Substitutions in a minibinder against a DNA-packaging protein

The target was a DNA-packaging protein from Enterobacteriaceae, possibly a single domain of it.

Target sequence: MSIYLNKKDMAASLHISVQAFDKWGVEPSERRGREALYDVRSVLNNRLLYQGDAQKKESTGEELDEDIKFERHRLLKAQADELERENARKEALLVDTAFCTFVLIKITGEVASILDTIPLAYQRKFPGLEKRHIDHLKNEIIKARNIAAKTGDLVPSLLNEYLNSTDK

Starting binder sequence: DADASREIIAPLRIAKAKLDPLEDILLERAARNPGLGPIIQILIRIVRRLERALDDLIRLVRELAEAARRRDDDDDDDD

All structures and binding effects described here were predicted by a model, and none was measured in an experiment.

We began with L19V, in the binder's first helix, and the modelled interface was essentially unchanged. Leucine had packed against the target's V111, which the shorter valine only grazed. That contact apparently had some slack, and the starting design remained the reference, the best design so far.

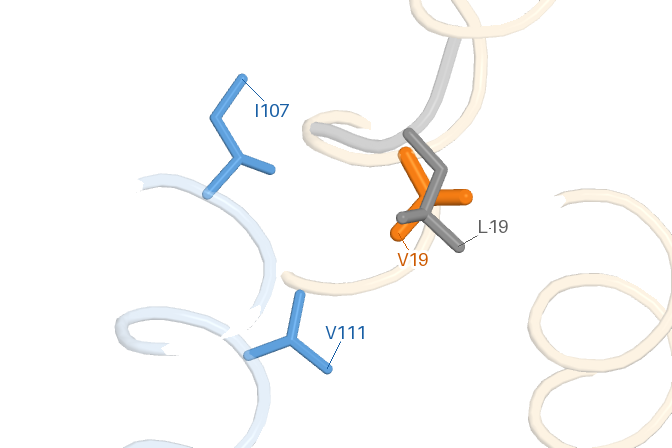
L19V beside target I107 and V111, with the old side chain in gray, the new one in orange and target residues in blue. Only one of the repeated predictions is pictured each time, with dashes for its possible hydrogen bonds; the text counts only contacts that most of the models share.

The second step paired I39F with A67I, both in the second helix, and the modelled interface improved. Isoleucine 39 had rested on the target's Y162, while phenylalanine also reached T97 and L159. At 67, alanine had made no lasting contact, and isoleucine met the target's L129. Larger hydrophobic side chains plausibly covered more nonpolar surface, though the credit could not be divided. This design became the reference.

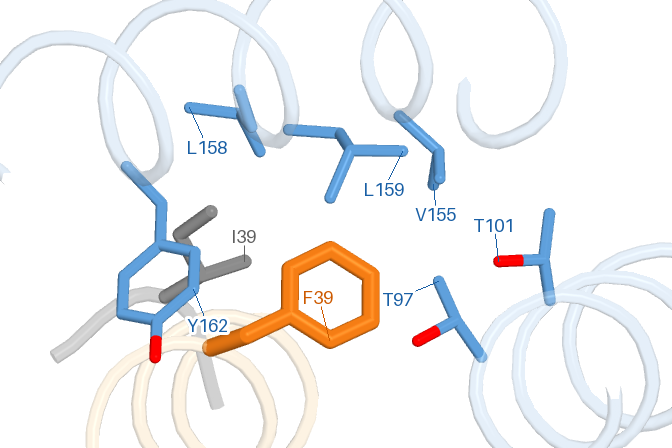
I39F with target T97, T101, V155, L158, L159 and Y162.

Next came L26F with L50Q, which outperformed the reference in silico by a wide margin. In the first helix, phenylalanine 26 kept leucine's contact with the target's C100 and added L104. In the second, glutamine 50 stayed against the target's I147 and A148 but traded V111 for T108. Glutamine can pack with its stem while offering a polar tip, which may suit a patch containing threonine. Neither substitution was tested alone, and both entered the reference.

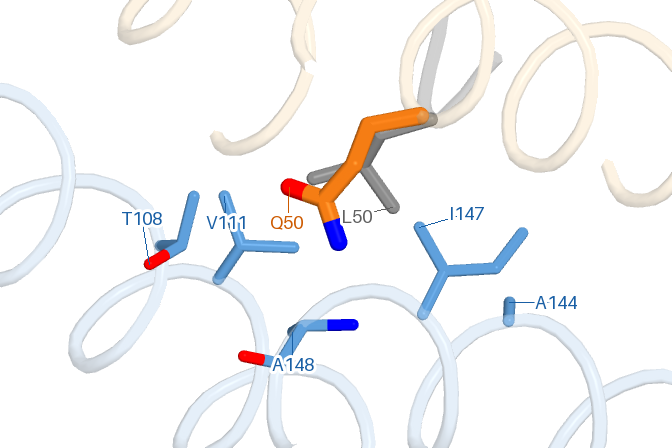
L50Q with target T108, V111, A144, I147 and A148.

P11E with F39V left the modelled interface about level. Proline and glutamate at 11 both just brushed the target's I114. Valine 39 gave up the ring's packing on the target's T97, L159 and Y162, keeping only a faint touch on T97. Fresh contacts from the binder's I8 and Q50 may have compensated, but the result cautioned against crediting F39 alone for the earlier gain. The reference stayed.

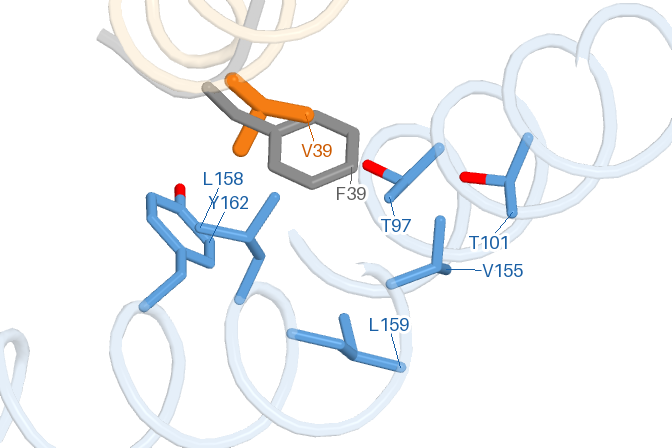
F39V with target T97, T101, V155, L158, L159 and Y162.

I40T and L64I together made no real difference in silico and were set aside. Threonine 40 lost isoleucine's contact with the target's C100. At 64, leucine had lain against the target's Y122, H133 and L137, whereas isoleucine met L129 and L137. This patch seemed to accept either hydrophobic shape.

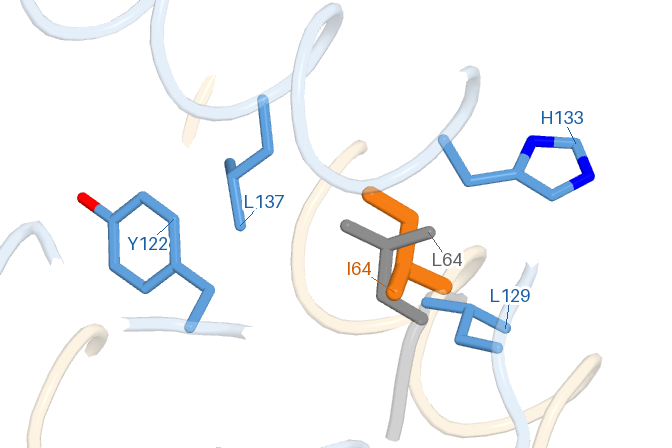
L64I with target Y122, L129, H133 and L137.

With R49L and A65W, the modelled interface again held steady. Arginine 49 had packed on the target's I147, which leucine scarcely reached. Tryptophan 65 met the target's F126, as alanine already had, while the binder's A4 lost K125 and F126. The large ring found no new partner, and the pair was dropped.

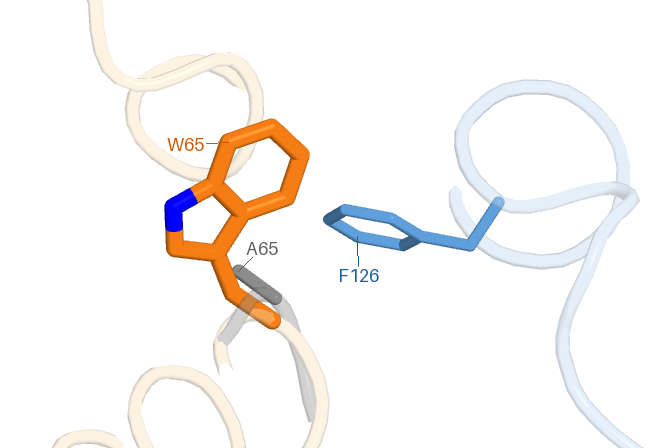
A65W beside target F126.

A4L with R32I performed on a par with the reference in silico and was not kept. Near the start of the first helix, leucine 4 retained the target's F126 but lost alanine's contact with K125. At the far end, isoleucine 32 gave up arginine's salt bridge to the target's D96. That bridge looked dispensable, perhaps because the binder's R29 also paired with D96.

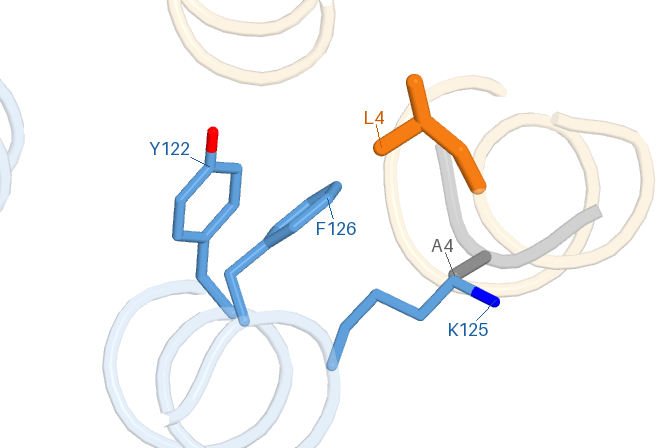
A4L with target Y122, K125 and F126, the old binder laid onto the new pose.

The following step combined R32N and R49S, and the modelled interface neither improved nor deteriorated. The bridge from 32 to the target's D96 vanished again, and serine 49 hardly touched the target's I147. The binder's E7 gained a salt bridge to the target's R124. Neither arginine appeared essential, but the reference stood.

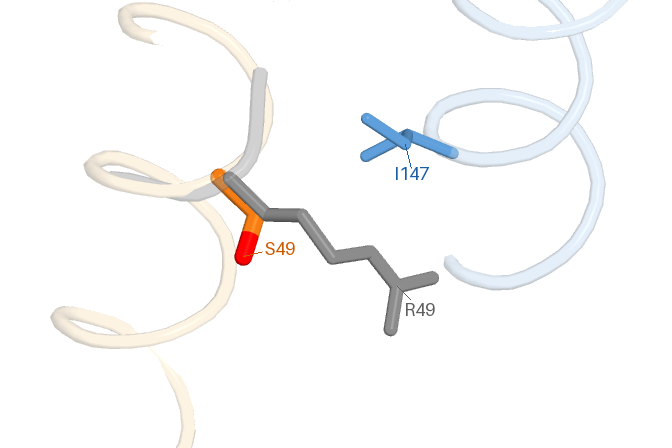
R49S beside target I147.

S5L with R32I also matched the reference in silico without replacing it. Leucine 5, like serine, only skimmed the target's F126, and position 32 once more let go of the target's D96. Added hydrophobicity probably offered little where the side chain had so little to rest on.

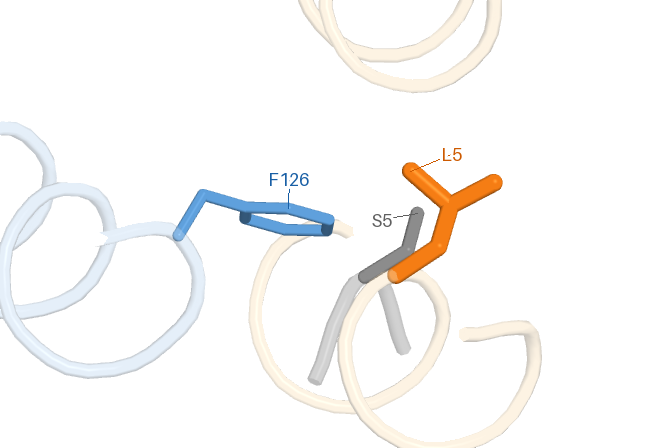
S5L beside target F126.

Then came I8M with L57F, and the modelled interface deteriorated sharply. Methionine 8 kept the target's Y122 but exchanged F126 for A121. Leucine 57, in the second helix, had packed on the target's E140 and I141, and phenylalanine added L115, I118 and L137. More contact did not mean a better fit. The rigid ring may have crowded a space suited to leucine, although methionine could have shared the blame. Both were discarded.

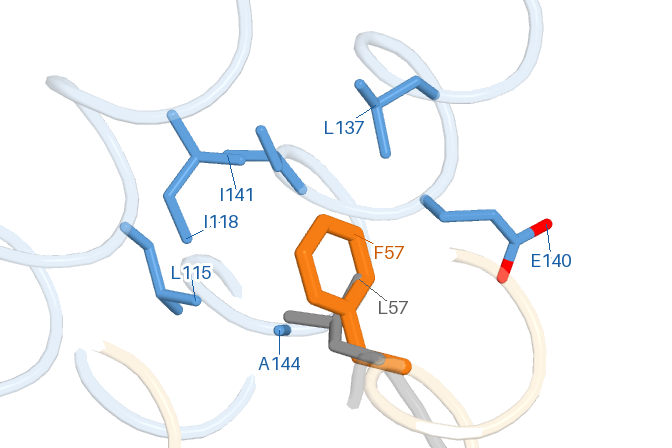
L57F with target L115, I118, L137, E140, I141 and A144.

E7D alone left the modelled interface much as it was. Aspartate preserved glutamate's salt bridge to the target's K125, presumably because a flexible lysine can reach either acid. The reference kept E7.

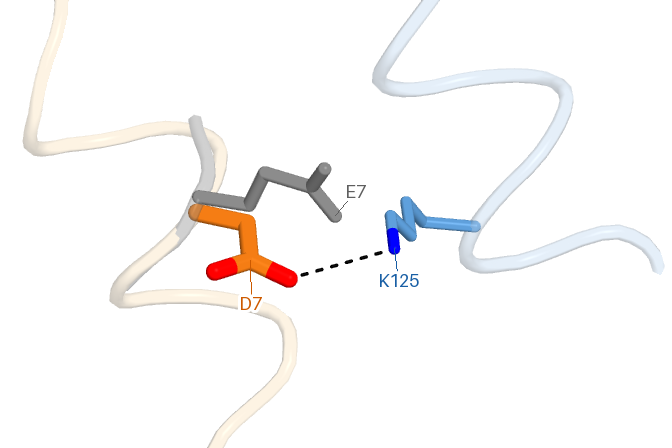
E7D beside target K125.

R49G, also alone, drew level in silico and was not adopted. Glycine gave up nearly all of arginine's packing on the target's I147. Taken with the leucine and serine variants, this suggested that the side chain at 49 contributed little.

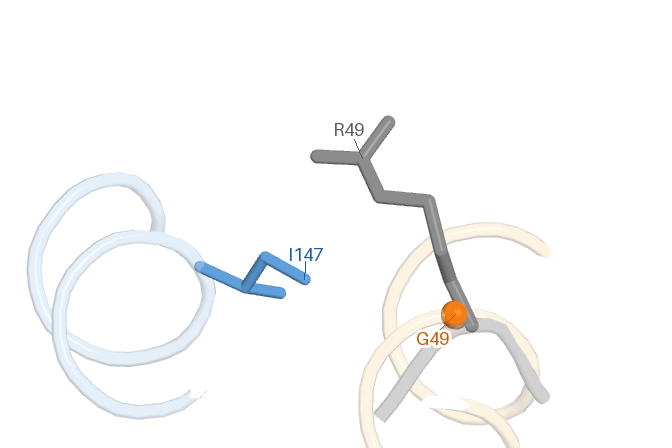
R49G beside target I147.

A15V with A65I brought no appreciable change to the modelled interface. Valine 15 met the same target residues as alanine, V111 and I114, while the binder's nearby L19 shifted from V111 to I107. Isoleucine 65 still lay on the target's F126. The extra bulk seemed merely to rearrange the packing, and the reference was retained.

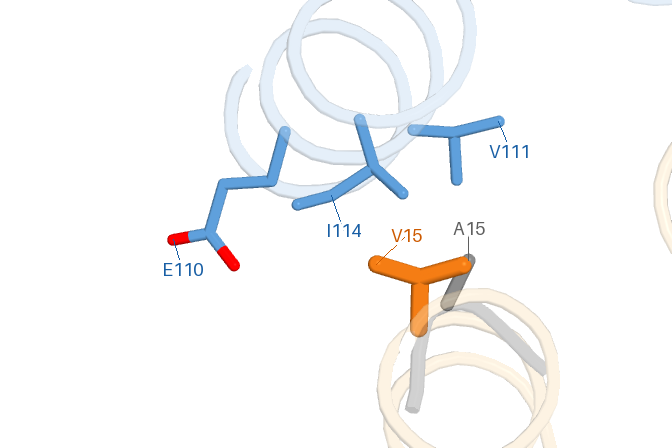
A15V with target E110, V111 and I114.

For I8E with F26M, the result in silico was another tie. Glutamate 8 kept isoleucine's contacts with the target's Y122 and F126, probably through its nonpolar stem. Methionine 26 spanned the target's C100 and L104 just as phenylalanine had, suggesting that reach mattered more there than aromaticity. Neither was carried forward.

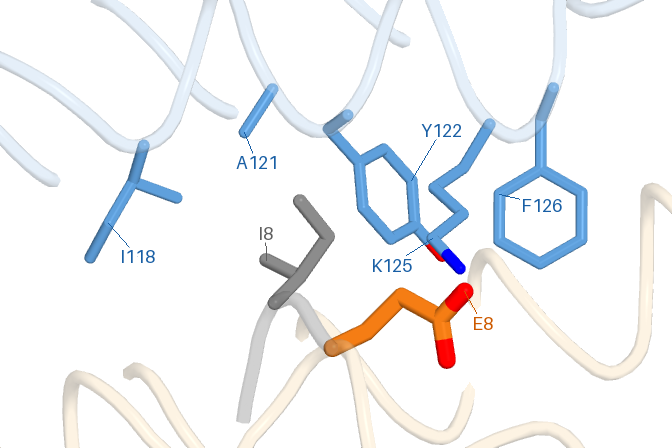
I8E with target I118, A121, Y122, K125 and F126.

L60I left the modelled interface comparable to that of the reference, which stayed in place. Leucine had touched the target's H136, L137 and E140. Isoleucine, branching closer to the backbone, missed L137 at no evident cost.

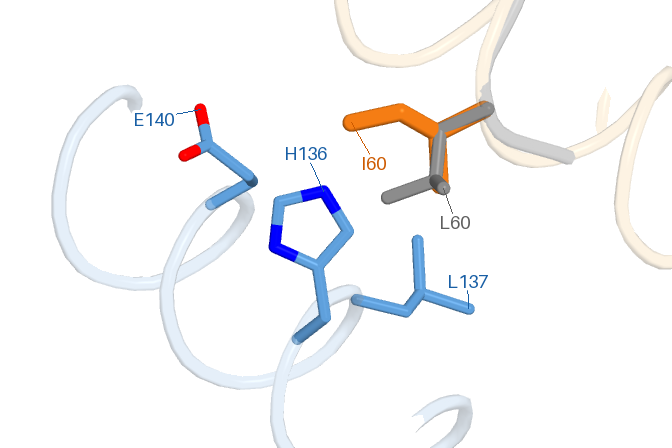
L60I with target H136, L137 and E140.

F26Y with I46S came out even in silico. Tyrosine 26 still packed on the target's C100, but replaced packing on L104 with hydrogen bonds to the backbone of both residues. In the second helix, serine 46 lost isoleucine's contact with the target's L104, stayed against T151 and hydrogen-bonded to it. The polar bonds may have offset the lost packing, and the reference was unchanged.

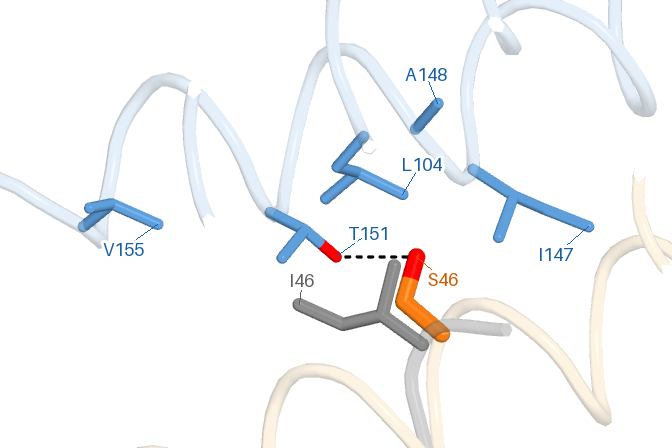
I46S with target L104, I147, A148, T151 and V155.

L36A, at the beginning of the second helix, outperformed the reference in silico. Leucine had packed on the target's L93, D96 and T97, whereas alanine only lightly touched L93, T97 and Y162. The gains appeared elsewhere, as the binder's N33 hydrogen-bonded to the backbone of the target's A92, F39 reached the target's L158, and Q50 met the target's V111. That Q50 contact had also appeared in several neutral steps, so it was a weak explanation. More likely, removing bulk let the turn between the helices settle against the target. This design became the reference.

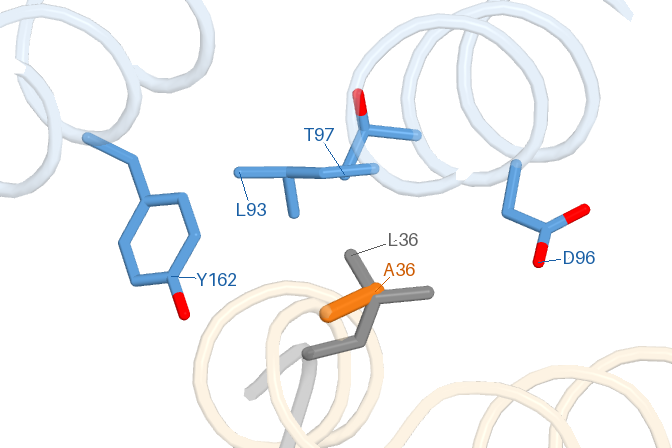
L36A with target L93, D96, T97 and Y162.

R29Y with V61A underperformed in silico. Arginine 29, late in the first helix, had formed a salt bridge with the target's D96 and packed on F99 and C100. Tyrosine lay against D96 and C100 but lost both the bridge and F99, and the binder's N33 lost its bond to the target's A92. Alanine 61 gave up only valine's faint touch on the target's L137. The arginine therefore seemed the likelier loss, though it was not tested separately, and both substitutions were rejected.

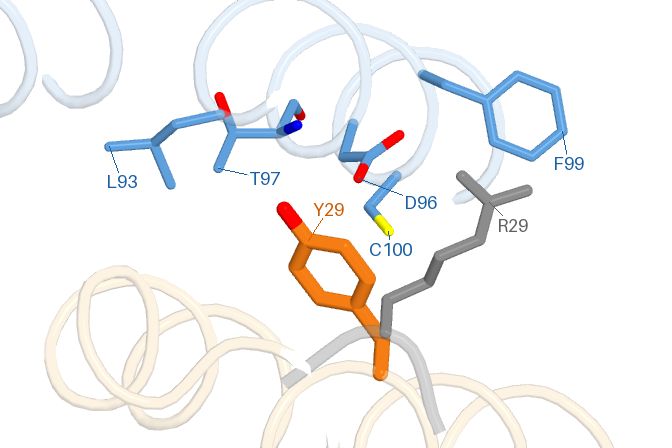
R29Y with target L93, D96, T97, F99 and C100.

The best design overall was thus the one reached with L36A, carrying L26F, L36A, I39F, L50Q and A67I. It far outperformed the starting design in silico, and its interface was predicted with confidence.

Final binder sequence: DADASREIIAPLRIAKAKLDPLEDIFLERAARNPGAGPFIQILIRIVRRQERALDDLIRLVRELAEIARRRDDDDDDDD

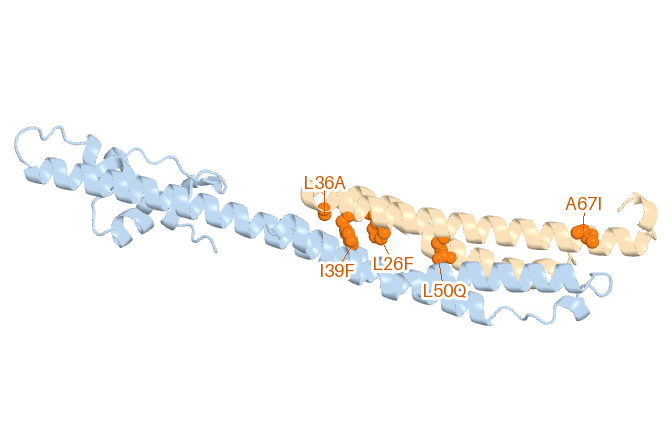
The final complex, with the target in pale blue, the binder in pale orange and side chains that differ from the start as orange spheres.

For this target, the predictions favored a broad, mostly hydrophobic face spread over both binder helices. They favored a long side chain at binder 26 against target C100 and L104, where phenylalanine, methionine and tyrosine all served, and glutamine at 50, which in the final model packed on target V111, I147 and A148 and hydrogen-bonded to the backbone of A144 and A148. Phenylalanine at 39 near target Y162 and isoleucine at 67 on target L129 helped as a pair. Medium aliphatic side chains at binder 57, 60 and 64 covered the target helix bearing H133 to I141. The clearest single preference was for alanine over leucine at binder 36.

Among polar contacts, the predictions favored keeping the binder's R29 on target D96, with N33 bonded nearby, and accepted either acid at binder 7 opposite target K125. Binder positions 32 and 49 were permissive, and extra bulk at 4, 5, 15 or 65 brought no evident gain. The combinations to avoid were phenylalanine at 57 with methionine at 8, and tyrosine at 29 with alanine at 61, with crowding at 57 and the lost salt bridge at 29 the most plausible causes.